# Nanobody substitutions against a MarR family transcriptional regulator

The target was a MarR family transcriptional regulator from Actinomycetes.

Target sequence: MYMSDDNKPIGWWLKELDRLIEASLDSVLATEGLSRRQWQALNAASEEQPIAVALAPFLAGDPAELAAVTDPLAGRGWLDGEQLTPAGRAALDRLTERMTAQRRRLTAGIDATEYAMAVDVLRRMAVNARS

Starting nanobody, numbered sequentially along the chain: QVQLVESGGGSVQAGGSLRLSCAASGTTYLIVKLGWFRQAPGKEREGVAALNTDDGRTYYADSVKGRFTVSLDNAKNTVYLQMNSLKPEDTALYYCAATEAPAGGALRPERYKYWGQGTQVTVSA

Co-folded model of the target and the binder:
């Protein structure tokens, strides 16, 4: 038995699921008023990685764009220079709990074997598509 | 519930190489970081290398950068630690660990929920 929209091909489901997963992340970040770039900056700081390096693929090295991401985080007291503060750590912990809860909801009713099979099938399709 | 089983430990002379394996089973699809930790006698457990399973990002302790490589075989749910140019200081019990937490502390043991039993690595001078 298929889901309610079995007319749709795999490509439609891939795009829809990607969109929903991204929206779920944005929803969690919205609870703290964060952008995607700001989330990435906090992650880099939590790993003691230079924020400019972590964000380079997205900002093309523009110092003004970097400051636009990090200045509000410093203003909240979550960053001190490149360093994550205790308040920033607490915010990351809250976000982590919410993200973990959403990942569990995404896989509700899907057992480990089903999930592993889906991932393996998608991986094999990607290999075929490159050939 | 995630179970982790390490293998590949052993004795080797300084300058040698070993490859550690960690087979993961259970609800592994919830895991977002896999890491290798080590503890030498009389020392605190320290992070060695870790991998974020969502984006493939890797993390290394300064003491092992350039010598150790962490990698993941998704088809086998197995994470590897390739250890080259081994030194006597690398002698320790090596643990595989996993966490569902997406951010923070890839090399911090307190951030990891699931742990293996450990595999011994001994490097003689």
């Amino acid at each position: 038995m298929y889901m309610s929209d079995d007319n749709k091909p795999i490509g439609w489901w891939l795009k829809e699921l990607d969109r929903l997963i991204e929206a779920s992340l944005d929803s969690v970040l919205a609870t703290e008023g964060l952008s995607r770039r700001q989330w990435q900056a906090l992650n880099a700081a939590s790993e003691e990685q230079p924020i400019a390096v972590a964000l380079a693929p997205f900002l093309a090295g523009d110092p003004a764009e970097l400051a636009a991401v990090t200045d509000p985080l410093a203003g909240r007291g979550w960053l001190d220079g490149e360093q994550l503060t205790p308040a920033g750590r607490a915010a990351l912990d809250r976000l982590t709990e919410r993200m973990t809860a959403q990942r569990r909801r995404l896989t509700a009713g899907i057992d480990a074997t089903e999930y592993a099979m889906a991932v393996d099938v998608l991986r094999r399709m990607a290999v075929n598509a490159r050939s | 519930q995630v179970q982790l089983v390490e293998s590949g430990g052993g004795s080797v002379q300084a300058g040698g190489s070993l490859r550690l394996s960690c087979a993961a089973s259970g609800t592994t699809y919830l895991i977002v970081k896999l890491g290798w930790f080590r503890q030498a006698p009389g020392k605190e457990r320290e992070g060695v290398a870790a991998l974020n399973t969502d984006d493939g990002r890797t993390y290394y302790a300064d003491s092992v950068k350039g010598r150790f490589t962490v990698s993941l075989d998704n088809a086998k749910n197995t994470v590897y630690l390739q250890m080259n140019s081994l030194k006597p200081e690398d002698t320790a019990l090596y643990y595989c660990a996993a966490t569902e937490a997406p951010a923070g502390g890839a090399l911090r043991p307190e951030r990891y929920k699931y742990w293996g039993q450990g595999t011994q690595v001994t490097v003689s001078a």

All structures and effects on binding were computed, reflecting how a structure prediction model judged the interface, and none was measured.

## The binder's CDR loops

Binding to the target after Y29F/Y59S/R111K was predicted to be reduced. The substitutions removed a hydroxyl from CDR1, an aromatic ring from CDR2 and a guanidinium group from CDR3. Neither this mutant nor the starting design could be placed reliably on the target, so no contact explained the difference.

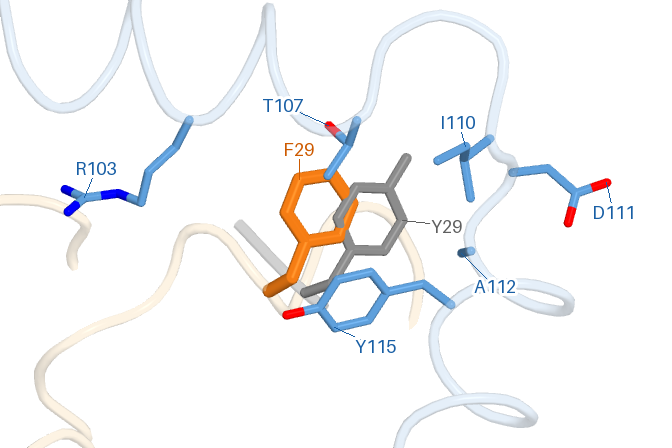
Y29F near target Arg103, Thr107, Ile110, Ala112 and Tyr115, with the old side chain gray, the new one orange and target residues blue. These views use one predicted model apiece and draw its polar contacts as dashes; the description keeps to bonds found in a majority of the models.

With Y59W/R111H, the binder was expected to bind less tightly than the starting design. The aromatic side chain in CDR2 grew, while the CDR3 arginine became a shorter, mostly neutral histidine. The binding mode remained too uncertain to interpret.

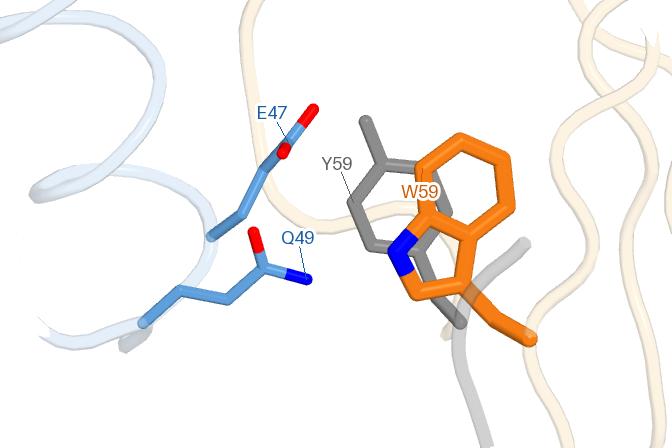
Y59W with target Glu47 and Gln49.

Due to L30Y/A101Y/A103L, the modelled interaction was undermined. Added bulk in CDR1 and CDR3 produced no dependable arrangement on the target, and the starting design remained the running best.

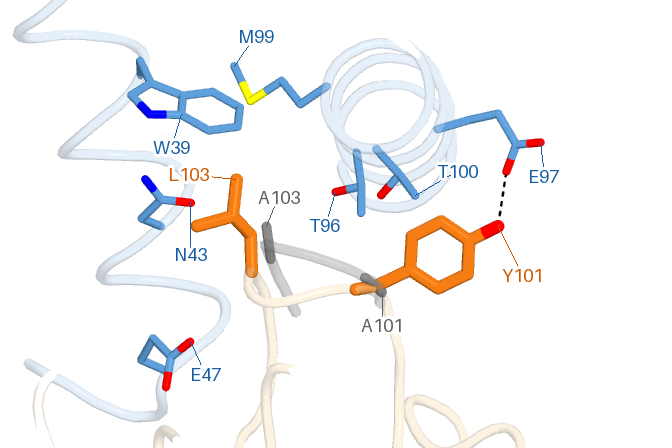
A103L and A101Y among target residues including Trp39, Asn43, Thr96 and Met99.

For P102V/G105Y, predicted affinity improved over the running best, and both substitutions were carried forward. A credible complex now emerged. The binder's Val102 rested against target Thr96 and Met99 and hydrogen-bonded through its backbone to target Thr100. Its Tyr105 lay against target Leu92, with a backbone hydrogen bond to target Glu47. Replacing proline frees a backbone amide, and replacing glycine limits flexibility while adding packing surface. Either change may have helped to seat CDR3.

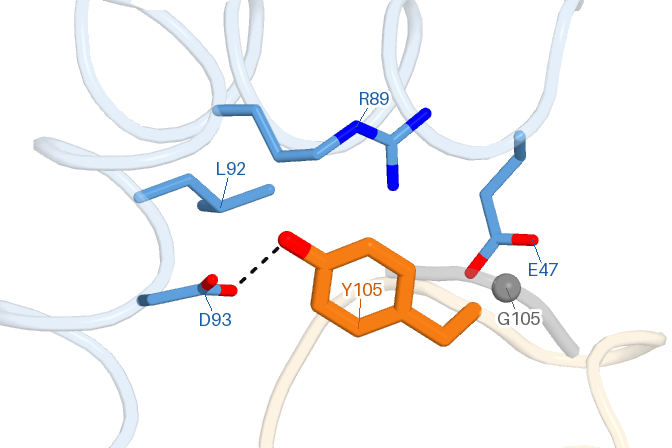
G105Y with target Glu47, Arg89, Leu92 and Asp93.

## CDR1 and the target surface around Ile110

Binding after Y29H/E100D/A106S was predicted to be greatly improved, and this mutant became the running best. The binder's Tyr29 had packed against target Thr107, Ala112 and Tyr115 and hydrogen-bonded to the backbone of Ile110. His29 preserved these contacts, reached target Asp111 and added a backbone hydrogen bond to target Arg103.

In CDR3, the shorter Asp100 kept the salt bridge to target Arg104, and Ser106 supplemented the existing backbone bond to target Glu47 with one from its hydroxyl. Binder Lys33 also paired with Glu47 and binder Leu30 bonded through its backbone to Arg103, although Val102 left target Thr96. The richer polar network plausibly explained the gain, but no single substitution could be credited.

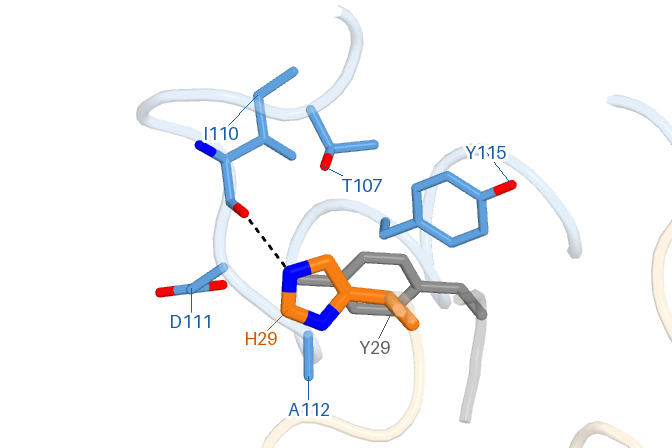
Y29H with target Thr107, Ile110, Asp111, Ala112 and Tyr115.

With H29F/Y105P, the binder was expected to bind far less tightly. Phe29 retained most of the histidine's packing but had no polar group to offer the backbone of target Ile110. Pro105 still touched target Ser46, yet lost the tyrosine's contact with Leu92 and its backbone bond to Glu47, as might be expected of a residue without an amide hydrogen. The neighbouring Gly104 also lost its backbone bond to target Asn43. Either loop could have caused the decline.

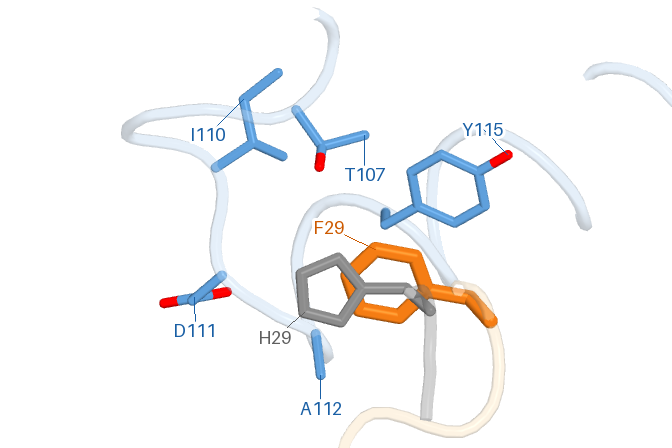
H29F beside target Thr107, Ile110, Asp111, Ala112 and Tyr115.

Due to H29M/A103L/S106R, the modelled interaction was severely undermined, and the binder could no longer be positioned with confidence. The substitutions removed the histidine that bonded to target Ile110, enlarged the alanine lying against target Trp39 and replaced the serine that bonded to target Glu47. Without a reliable complex, their effects could not be told apart.

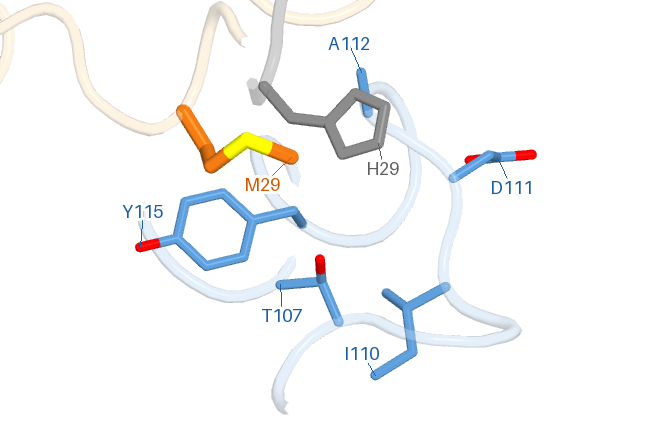
H29M with target Thr107, Ile110, Asp111, Ala112 and Tyr115.

H29Q alone raised predicted affinity over the running best and was carried forward. Like histidine, the binder's Gln29 hydrogen-bonded to the backbone of target Ile110, but it also engaged the backbone of Ala112. It gave up packing on target Thr107 while keeping Asp111, Ala112 and Tyr115, as well as its own backbone bond to Arg103. Elsewhere, binder Asp54 settled against target Arg103 and framework Asn74 against target Val119, while Leu30 lost its backbone bond to Arg103. A flexible amide, able both to donate and to accept hydrogen bonds, appeared well matched to the exposed main chain of this target loop.

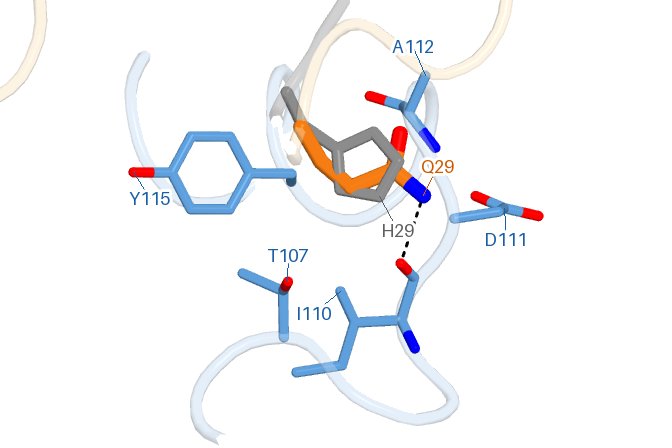
H29Q with target Ile110, Ala112 and the surrounding Thr107, Asp111 and Tyr115.

Binding after T28A/Y105N was predicted to be sharply reduced. Binder position 28 only grazed target Ala112, whether as threonine or alanine. The contacts changed more in CDR3, where Asn105 packed on target Glu47 and bonded to its backbone but lost the tyrosine's contacts with Ser46 and Leu92. Binder Val102 also disengaged from target Thr100. Removal of the ring was a plausible cause, although the mutant did not isolate it.

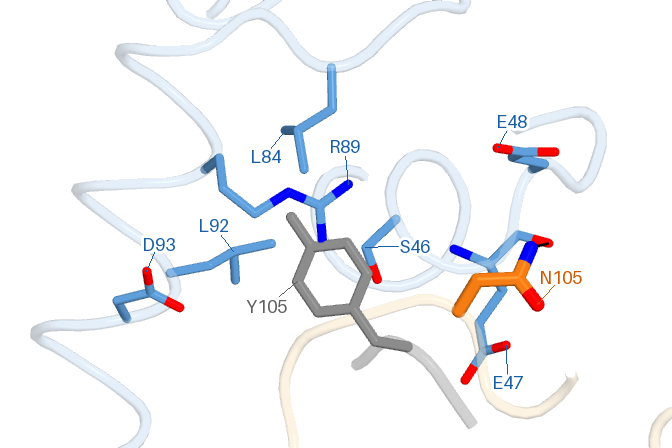
Y105N among target residues including Ser46, Glu47 and Leu92.

With Q29F, the binder was expected to bind much less tightly. The ring packed against target Thr107, Asp111, Ala112 and Tyr115, but the position lost its hydrogen bonds to Ile110, Ala112 and Arg103. Binder Asp54 and Val102 no longer packed on Arg103, and Asn74 left target Val119. This single substitution suggested that nonpolar packing could not replace hydrogen bonding to the target loop.

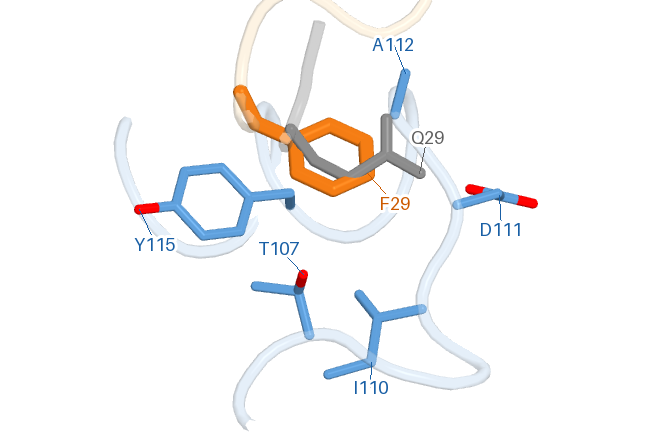
Q29F against target Thr107, Ile110, Asp111, Ala112 and Tyr115.

Due to Q29W/G104T, the modelled interaction was heavily undermined. Trp29 lay on target Ala112 and Tyr115 without any of the glutamine's hydrogen bonds, despite its indole donor. In CDR3, Thr104 packed against target Leu92 and Thr96 but lost the backbone bond that glycine had made to Asn43. Both positions had lost polar contacts, and either could have contributed.

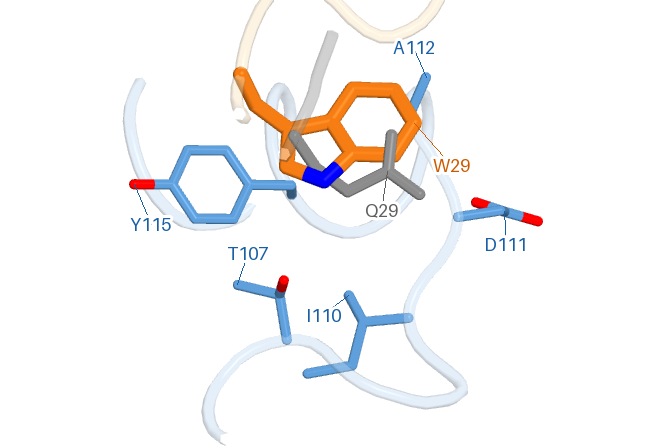
Q29W with target Thr107, Ile110, Asp111, Ala112 and Tyr115.

## The target's Trp39 to Glu47 helix and its surroundings

For I31M/A103G, predicted affinity fell far below that of the running best. Binder position 31 had only marginal contact with target Arg103 before and after. Gly103 lacked the methyl group that had rested on target Trp39 and merely brushed the nearby surface. The binder's Gln29, though unchanged, lost its bonds to target Arg103 and Ile110, suggesting that a looser CDR3 or an altered CDR1 had disturbed its seating.

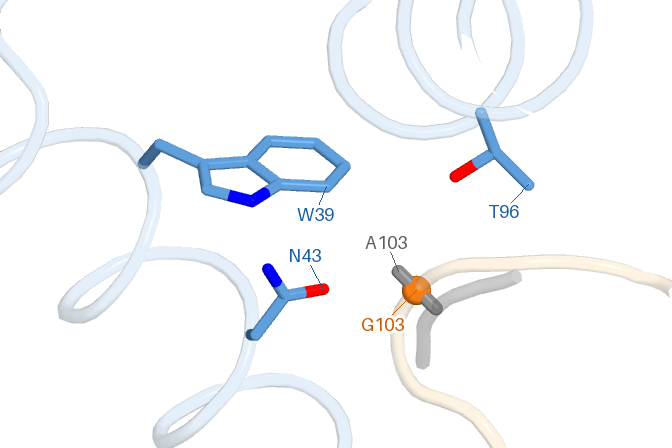
A103G near target Trp39, Asn43 and Thr96.

Binding after Y105I was predicted to be reduced. Whereas the tyrosine had packed on target Ser46 and Leu92 and bonded through its backbone to Glu47, Ile105 scarcely reached Glu47. Binder Lys33 and Tyr59 lost hold of that glutamate, and Ala103 left target Trp39. The binder's Arg108 and Arg111 engaged Glu47 instead, apparently without making up the loss. Hydrophobicity alone thus seemed insufficient at position 105, where the long, flat ring probably helped to align CDR3.

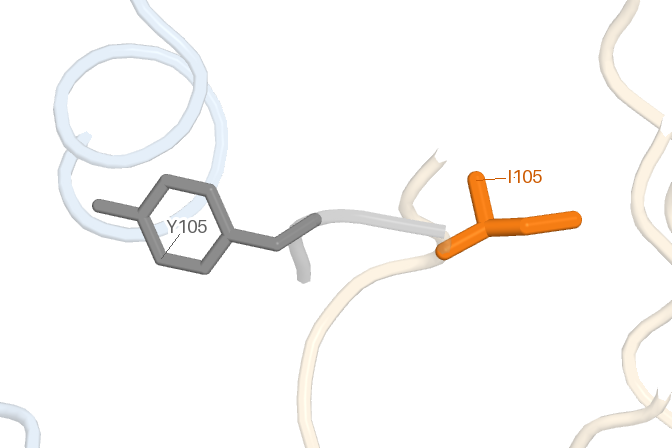
Y105I with the old binder laid onto the new pose and no target residue close enough to be drawn.

With R57L/Y105R/R111K, the binder was expected to bind far less tightly, and it shifted on the target. In CDR2, Arg57 had been peripheral to target Asn43, whereas Leu57 packed among target Gln40, Ala44, Ala54, Leu55 and Phe58. Arg105 kept the backbone bond to target Glu47 and formed a salt bridge with Glu48, but left Ser46 and Leu92. Lys111 did not maintain the arginine's salt bridge to target Asp93, and Gln29 lost its bonds to target Arg103 and Ile110. The new contacts apparently came at the expense of more useful ones.

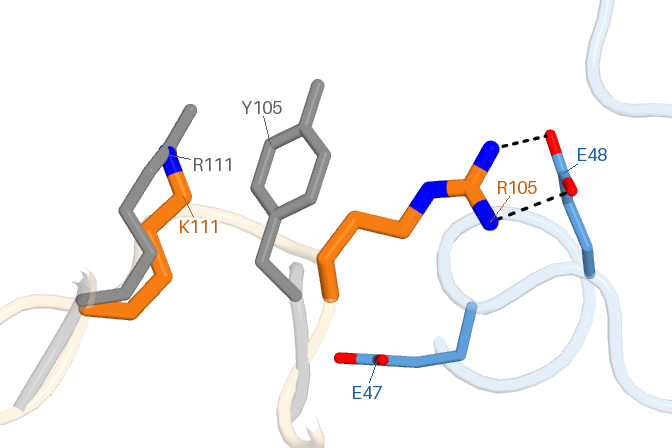
Y105R and R111K with target Glu47 and Glu48, the old binder laid onto the new pose.

## Charge in and around CDR1

Due to T28D, the modelled interaction was severely undermined. The threonine had only skimmed target Ala112, and the aspartate was equally peripheral beside Ile110. However, the adjacent Gln29 lost its hydrogen bonds to target Arg103, Ile110 and Ala112. A carboxylate may have been unwelcome near target Asp111 or may have reshaped CDR1, but the contacts did not establish the cause.

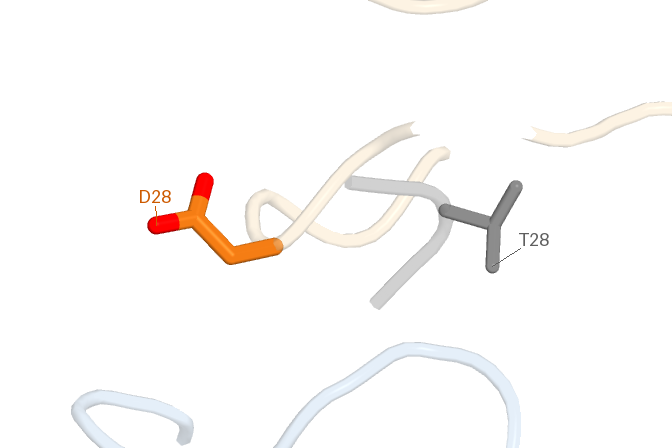
T28D with the old binder laid onto the new pose, where no target residue is near enough to be shown.

K33E/S106A left predicted affinity greatly diminished relative to the running best. Both binder residues had engaged target Glu47. Reversing the charge at position 33 abolished the salt bridge and left no persistent target contact, while Ala106 lost the serine's side-chain and backbone hydrogen bonds. Binder Tyr59 also withdrew from Glu47, and Ala103 from Trp39. The result was consistent with Glu47 needing positive and hydrogen-donating partners, though the share of each substitution was unresolved.

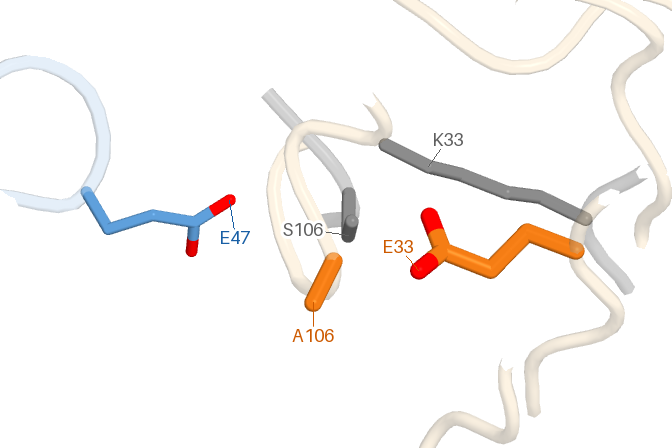
S106A and K33E with target Glu47.

## The interface as a whole

The best design overall carried Y29Q/E100D/P102V/G105Y/A106S. It formed a confidently modelled interface and was predicted to bind far better than the starting nanobody.

Its sequence was: QVQLVESGGGSVQAGGSLRLSCAASGTTQLIVKLGWFRQAPGKEREGVAALNTDDGRTYYADSVKGRFTVSLDNAKNTVYLQMNSLKPEDTALYYCAATDAVAGYSLRPERYKYWGQGTQVTVSA

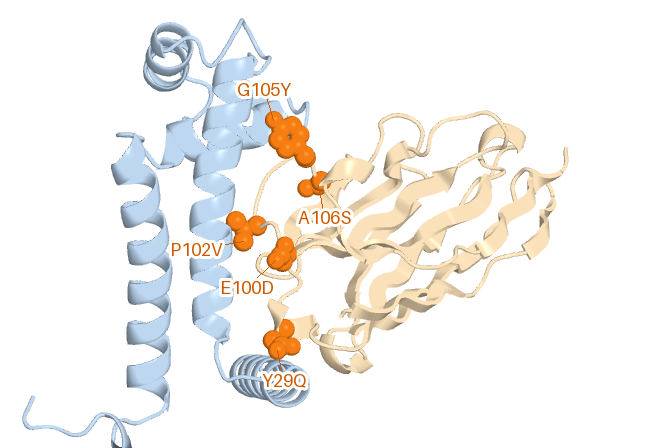
The whole final complex, with the target pale blue, the binder pale orange and side chains that differ from the start as orange spheres.

The predictions favored a hydrogen-bonding side chain at binder position 29, best of all glutamine, facing the backbone of target Ile110 and Ala112. At position 105 they favored tyrosine, lying against target Ser46 and Leu92. Single substitutions supported both preferences.

Less direct evidence favored surrounding target Glu47 with a positive residue at binder position 33 and a small hydroxyl at 106. In CDR3, valine at 102 suited target Met99 and Thr100, alanine at 103 suited Trp39, and glycine at 104 allowed a backbone bond to Asn43. Complementary charges completed the interface, with binder Asp54, Asp100 and Arg111 meeting target Arg103, Arg104 and Asp93, respectively.

The predictions disfavored phenylalanine at binder position 29, isoleucine at 105 and aspartate at 28, and, in combination with other changes, tryptophan at 29 or a negative charge at 33. Overall, they favored preserving the polar contacts to the target's Ile110 loop and Glu47, and avoiding extra packing gained at their expense.